# A minibinder against an SMP-30/gluconolactonase/LRE-like protein

The target is an SMP-30/gluconolactonase/LRE-like region domain-containing protein from Rotaria, possibly one domain of it. Its site consists mainly of strands and loops toward the carboxyl terminus, which the 78-residue binder meets with an extended segment and two helices.

Target sequence: MVSRLVVNSWFGLRLNSPNDVTFSTKIAGRKYMCFTDPPFAYLQGFGSLPQMGSYVYRFDLTTEELRPVITDLMAPNGIALDQDEMTLYVTDTETNTLGKNTYVVYAYDLNNDGLPVNRRVFSVSSLGGPDGIKVDKAGRVWIGEADGINVRDKHGTLLGVILGRNLCQSGVISNFALAGSTVIILAQEQLWRLDLTMSVL

Starting binder: SDDEILQELGEVEPMGSKRPPKKALQDLLEAVDILSSEGFEEAEEYFEENILKKYDDERLEEAWQMILDIFEEHRNEQ

Computed backbone of the complex, before any changes:
């Protein structure tokens, strides 16, 4: 366990509280790890006051170079690549500190050096809480939100919602995993199995 | 219930015994992601080092076996 901790600071400044990670192996033959560093440990009373903004970092697993690659989000949370490693998705779980509900999921292209460019709004989680995010083999984007898992095509069009209220009182689904045509969902301190017979929607 | 938009099956089943530690279940979901992306050997190592040794809870072994069974079911589907 401890022998696998490779990153806790950048230029001598402590990271905030790294949350989610995605790996890349197809960019220029290199192995990268991209992860989000939101202030959640501090906001929940467990961590020190952040020394830096809440960035997304890229870590080169070969050279051990660490660099911030996205610095203009409020609270980057979930992160995922599509299967071709052409599009990076990041959920921005900004809390409503200024009375605004700005729960946005952003998409980025990756340039030839594997750096995120061309930021665009992929979707807005109008009920709040874009958290966990996965991309399946068809390029559909699955996003854990305040009403459950919202499933969108690669263009952001809503295909359907797996309603969290069927699994827990709050209805919020933050954690899930995709396993073929099965979705494994964490709700009410239990894992749930949902089998899909997905037709093209 | 009847409100799901993607309703071709809508079947939801609990997996394993109730009420393992929530953090342990979150760690199990990470092991599922590793199983999908890295394969069985890496996922088994992660499970042993970060879940089994940490929580020492046989309910987590039960859940892990159910996860492995799910992946075996889907291997035959290509």
């Amino acid at each position: 366990m401890v022998s696998r901790l490779v990153v806790n600071s950048w230029f001598g400044l402590r990271l905030n509280s790294p949350n989610d990670v995605t790996f890349s192996t197809k960019i220029a033959g290199r192995k990268y790890m991209c992860f989000t560093d939101p202030p959640f440990a501090y906001l929940q009373g467990f961590g020190s006051l952040p020394q830096m903004g809440s960035y997304v970092y890229r870590f080169d697993l070969t050279t051990e170079e660490l660099r911030p690659v996205i610095t203009d989000l409020m609270a980057p949370n979930g992160i995922a690549l599509d299967q071709d490693e052409m599009t990076l998705y990041v959920t921005d779980t900004e809390t409503n500190t200024l009375g605004k509900n700005t729960y946005v999921v952003y998409a980025y292209d990756l340039n030839n050096d594997g750096l995120p460019v061309n930021r665009r709004v992929f979707s807005v989680s109008s009920l709040g809480g874009p958290d966990g995010i996965k991309v399946d083999k068809a390029g559909r984007v699955w996003i854990g939100e305040a009403d459950g898992i919202n499933v969108r095509d690669k263009h952001g069009t809503l295909l359907g919602v797996i309603l969290g209220r069927n699994l827990c009182q709050s209805g919020v689904i933050s954690n899930f995993a995709l396993a073929g045509s099965t979705v494994i969902i964490l709700a009410q301190e239990q894992l749930w199995r949902l089998d899909l017979t997905m037709s093209v929607l | 219930s009847d409100d799901e938009i993607l309703q071709e099956l809508g079947e939801v089943e609990p997996m394993g015994s109730k009420r393992p530690p929530k953090k342990a279940l979150q760690d199990l979901l990470e092991a599922v992601d590793i199983l999908s992306s890295e394969g069985f050997e890496e996922a088994e190592e992660y499970f042993e080092e970060n879940i089994l040794k940490k929580y020492d809870d046989e309910r987590l072994e039960e859940a892990w076996q159910m996860i492995l069974d799910i992946f075996e079911e889907h291997r035959n589907e290509q």

All structures and binding effects are computed rather than measured. Each variant is made from, and compared with, the best binder so far, called the parent sequence.

## The helical face

The first variant is Pro20Lys/Ile70Glu. Binder Pro20 grazes target Glu189, while Ile70, in helix 3, rests on target Thr182, Ile184 and Arg193. This form is predicted to perform far worse than the parent sequence. No reliable binding arrangement emerges. Burying a carboxylate against Ile184 may be costly, although either substitution could be responsible.

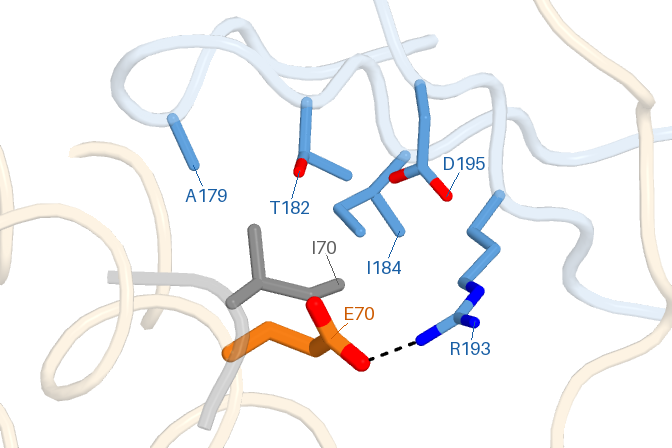
Ile70Glu near target Thr182, Ile184 and Arg193, with the old side chain gray, the new one orange and target residues blue. Throughout, dashed lines are the polar contacts of just the one model drawn; some don't hold up in repeat predictions, and the text doesn't count them.

Asp33Tyr/Ile70Gln changes the same isoleucine, along with an aspartate that forms a salt bridge to target Lys134. In the model, the variant behaves as a severely compromised binder. Its placement is again uncertain. Both position 70 variants suggest a need for nonpolar packing, but here the loss of the charge pair could also explain the result.

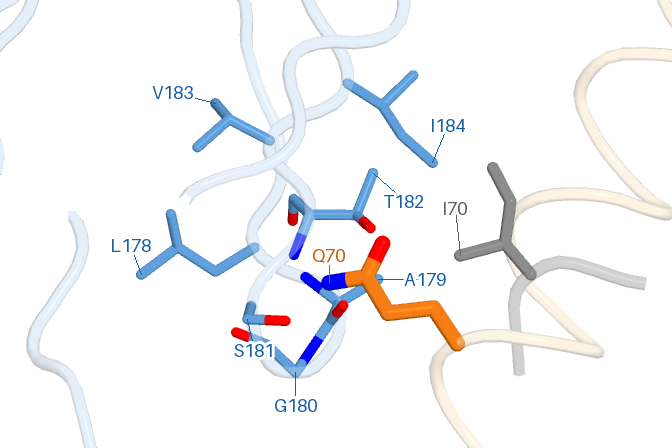
Ile70Gln, overlaid on the parent's pose, near target Ala179, Thr182 and Ile184.

Phe71Leu replaces a ring that lies against target Ala179. The substitution is predicted to be harmful to binding. Leucine still reaches Ala179, but target Ile184 loses binder Val32 and Ile70 while gaining Ile67. The ring's shape may help organize the surrounding packing.

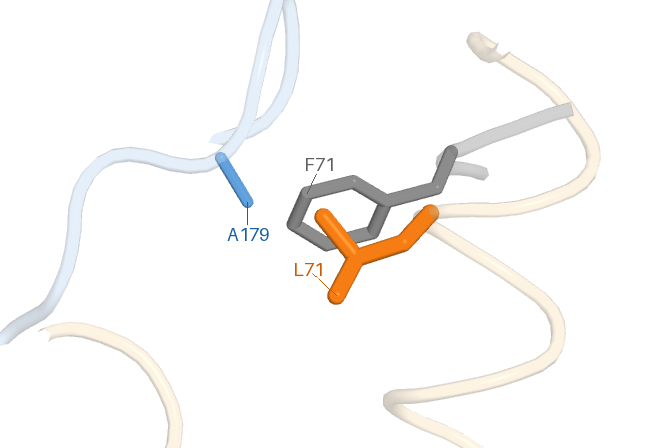
Phe71Leu beside target Ala179.

Leu25Phe/Phe71Tyr alters that ring and a helix 1 leucine nestled among target Leu186, Glu189, Gln190 and Leu191. Computed binding moves sharply downward. The model finds no dependable pose. Crowding at position 25 or an ill-accommodated hydroxyl at 71 is plausible.

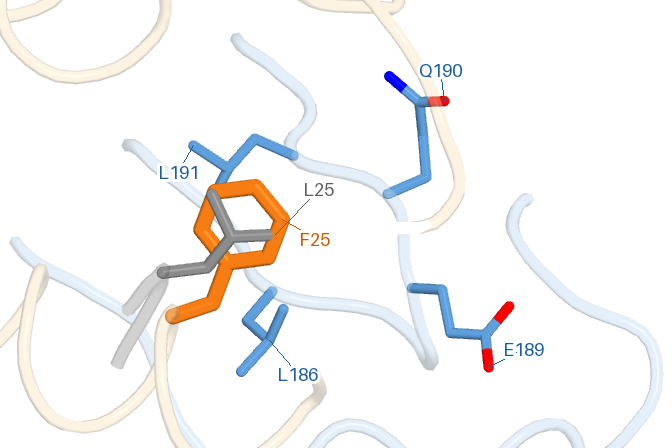
Leu25Phe among target Leu186, Glu189, Gln190 and Leu191.

In Ser1Leu/His74Phe, the serine has no lasting target contact, whereas the histidine hydrogen-bonds to target Thr182 and the Ala179 backbone and touches Gly180 and Ser181. The pair weakens predicted affinity. Leu1 stays unengaged, and Phe74 contacts target Ala179, Gly180 and Leu201 without hydrogen bonding. Those missing bonds are the likelier cause, though neither substitution is tested alone.

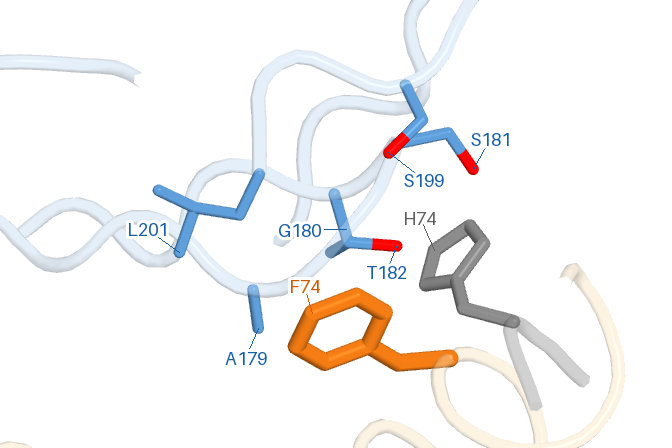
His74Phe near target Ala179, Gly180, Thr182 and Leu201.

## The extended segment

Gly10Arg/Val12Leu changes a glycine that brushes target Leu194 and Asp195 and a valine seated on target Leu167, Trp192 and Leu194. This form is expected to perform on a par with the parent sequence. The segment slides: Arg10 takes over binder Glu13's backbone bond to target Arg193 and pairs with Asp195, while Leu12 moves to target Leu191, Trp192 and Arg193. Gains and losses apparently cancel.

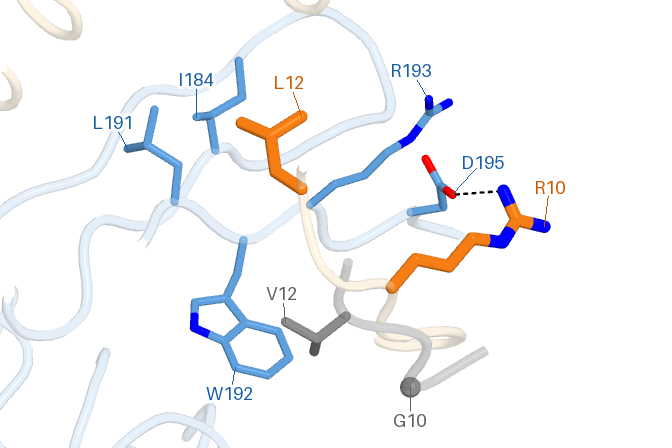
Gly10Arg/Val12Leu near target Leu191, Trp192, Arg193 and Asp195, with the old binder overlaid on the new pose.

Pro20Leu, on its own, removes the proline that skims target Glu189. The variant behaves as an improved binder in the prediction and becomes the parent sequence. Leu20 forms a backbone hydrogen bond with Glu189, and binder Arg19 now packs against that residue. Unlike proline, leucine has an amide hydrogen to donate, which may contribute.

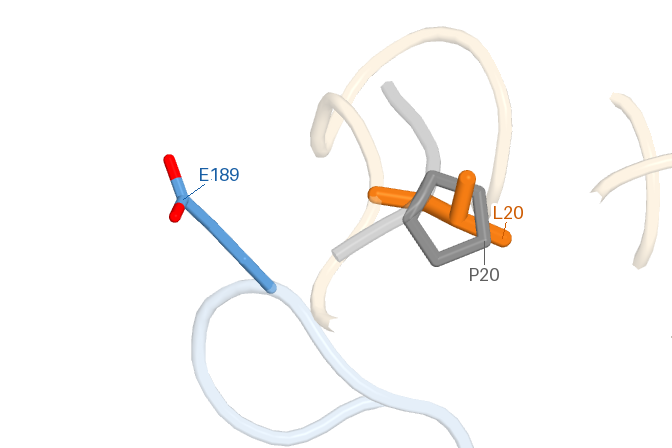
Pro20Leu beside target Glu189.

Leu20Lys replaces the residue making that backbone bond. Its computed effect on binding is harmful. Lysine only grazes target Glu189, forming no salt bridge despite its opposite charge. Since lysine also has an amide hydrogen, leucine probably helps by favoring a suitable loop conformation as well.

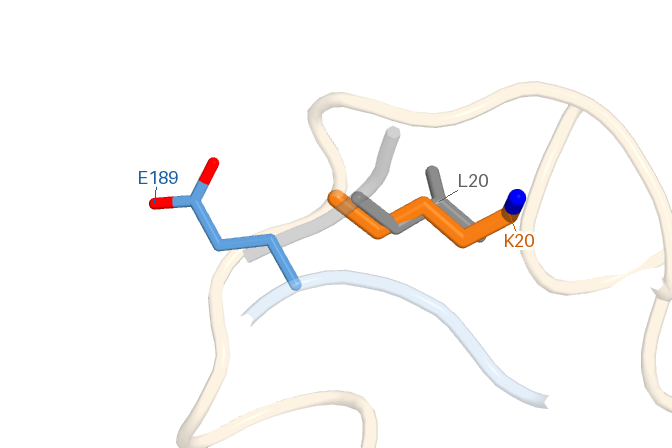
Leu20Lys beside target Glu189.

## The hydrophobic patch and its polar borders

Leu25Glu changes the leucine lying on target Leu186, Glu189, Gln190 and Leu191. Modelled binding falls far below that of the parent sequence. Glutamate hydrogen-bonds to target Ser174 and the Glu189 backbone, but loses Leu191 and approaches the negative charge of Glu189. The new bonds apparently cannot repay the repulsion and lost hydrophobic packing.

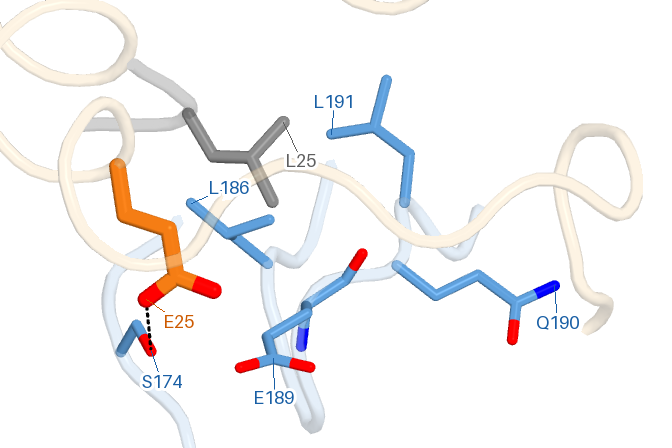
Leu25Glu near target Ser174, Leu186, Glu189 and Leu191.

Glu13Arg reverses the charge of a residue joined to target Arg193 through its backbone. The substitution improves predicted affinity and is carried forward. Arg13 keeps the bond, packs along Arg193 and forms a salt bridge with target Asp195. These gains seem to outweigh the proximity of two positive charges.

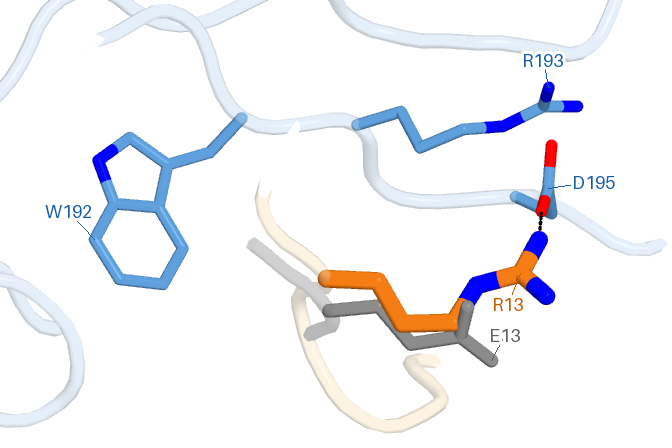
Glu13Arg near target Trp192, Arg193 and Asp195.

In Leu9Arg/His74Asn, the leucine touches target Leu194, and the histidine now lies on target Gly180 while hydrogen-bonding to Ser181 and Thr182. This form is predicted to outperform the parent sequence, and both substitutions are kept. Arg9 makes a backbone bond to target Asp195, and Asn74 bonds to target Ser181, Thr182 and the Ala179 backbone. Binder Gln7 also gains a backbone bond to target Thr197. Extended backbone pairing and a compact polar residue at 74 could each help, but their shares cannot be separated.

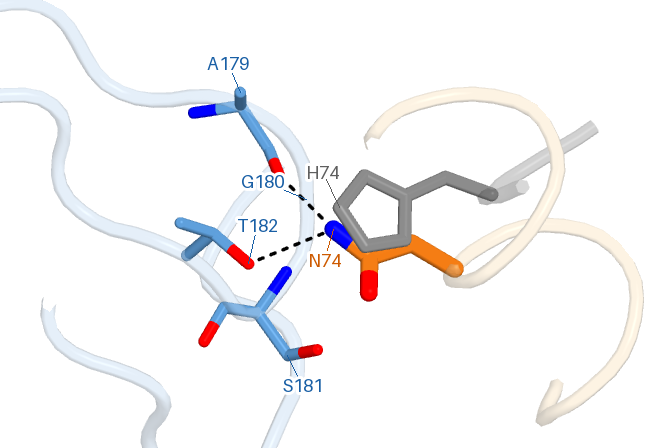
His74Asn beside target Ala179, Gly180, Ser181 and Thr182.

Arg9Lys exchanges the arginine that packs and backbone-bonds to target Asp195. The variant behaves as an equivalent binder in the model and is not retained. Lysine preserves both interactions and also touches target Leu196 and Thr197. The backbone probably matters more here than which basic group is present.

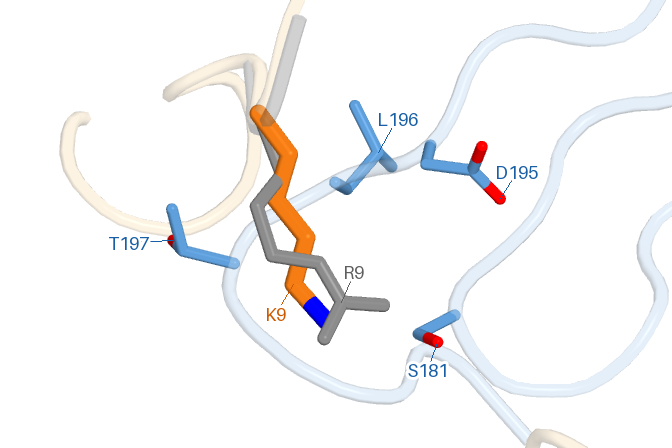
Arg9Lys near target Asp195, Leu196 and Thr197.

Leu29Ala shortens a helix 1 side chain surrounded by target Asn175, Phe176, Ile184, Leu186 and Leu191. The change is predicted to be very harmful to binding. Alanine reaches only Asn175, and binder Met15 loses target Ile184. A cavity likely opens within the hydrophobic patch.

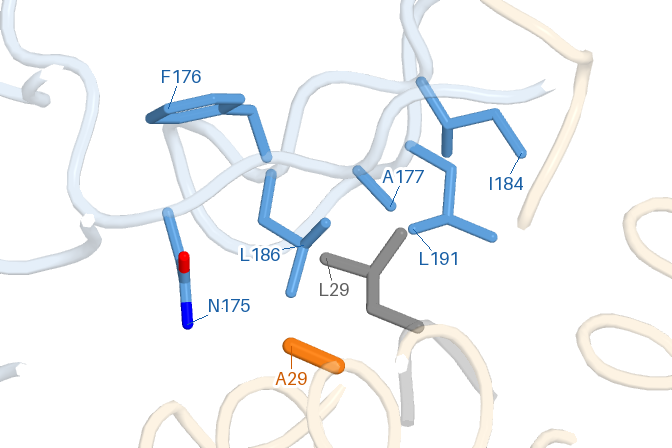
Leu29Ala among target Asn175, Phe176, Ile184, Leu186 and Leu191.

## The amino-terminal segment

Val12Ile/Leu52Lys alters the valine on target Leu167, Trp192 and Leu194 and a helix 2 leucine with no persistent target contact. Computed binding moves neither up nor down, so the parent sequence stands. Ile12 keeps valine's partners and Lys52 remains off the interface, suggesting room for an extra carbon at position 12 but little benefit from it.

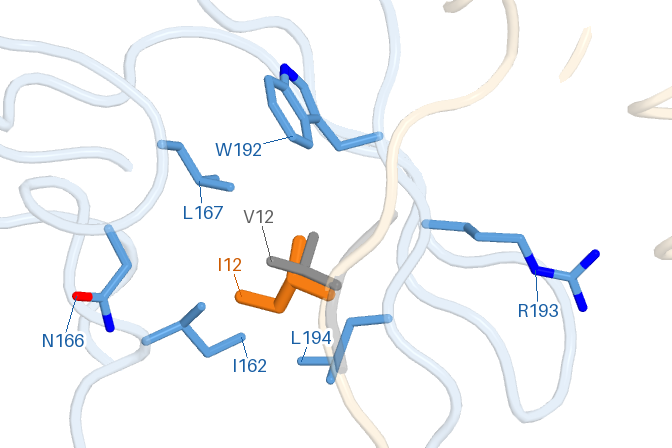
Val12Ile near target Leu167, Trp192 and Leu194.

Asp2Glu lengthens a residue that forms a salt bridge with target Arg140 and touches Leu159. The substitution leaves predicted affinity essentially as it is and is not adopted. Glutamate keeps Leu159 but loses the bridge, which may therefore contribute little.

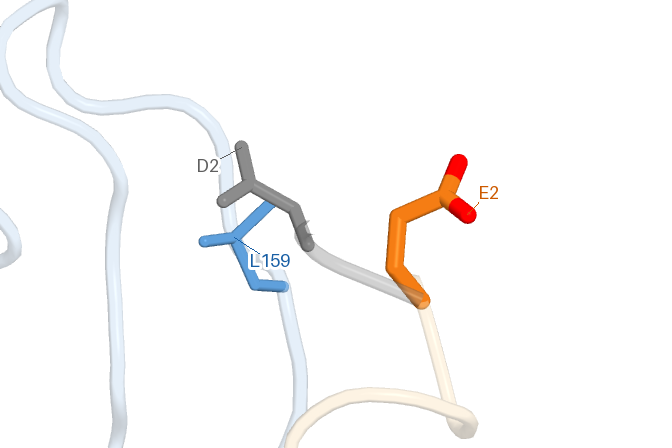
Asp2Glu beside target Leu159, with the old binder overlaid on the new pose.

## The interface as a whole

The best design carries Leu9Arg/Glu13Arg/Pro20Leu/His74Asn. It has a confidently modelled interface and is predicted to bind far better than the starting binder.

Final binder: SDDEILQERGEVRPMGSKRLPKKALQDLLEAVDILSSEGFEEAEEYFEENILKKYDDERLEEAWQMILDIFEENRNEQ

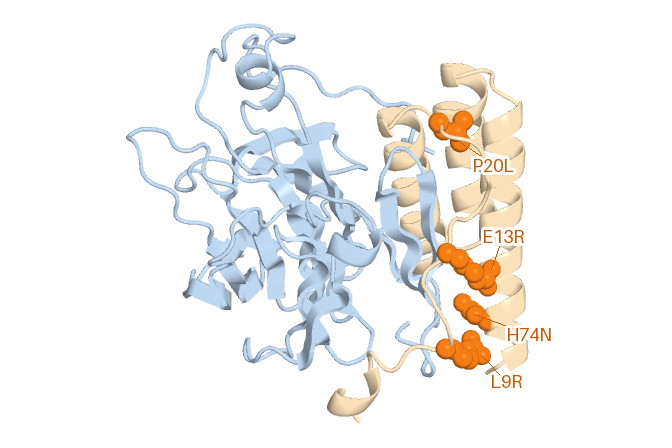
The final complex, with the target pale blue, the binder pale orange and side chains that differ from the start as orange spheres.

The predictions favor a binder that covers target Ile184, Leu186 and Leu191 with well-fitted nonpolar side chains: Leu25 and Leu29, supported by Met15, Val32 and probably Ile70, with Phe71 on target Ala179. They also favor backbone pairing from binder positions 7, 9, 13, 15 and 20 along target Glu189 to Thr197. In that segment, the binder does best with leucine at 20 and arginine at 13, facing target Asp195, while accepting valine or isoleucine at 12 and either arginine or lysine at 9. Binder position 74 appears to suit a hydrogen-bonding side chain for the target's Ala179 to Thr182 turn.

The changes to avoid are an acid at binder position 25, a truncated side chain at 29, leucine at 71 and lysine at 20. Evidence from paired substitutions also argues, less firmly, against polar residues at 70 and phenylalanine at 25 or 74.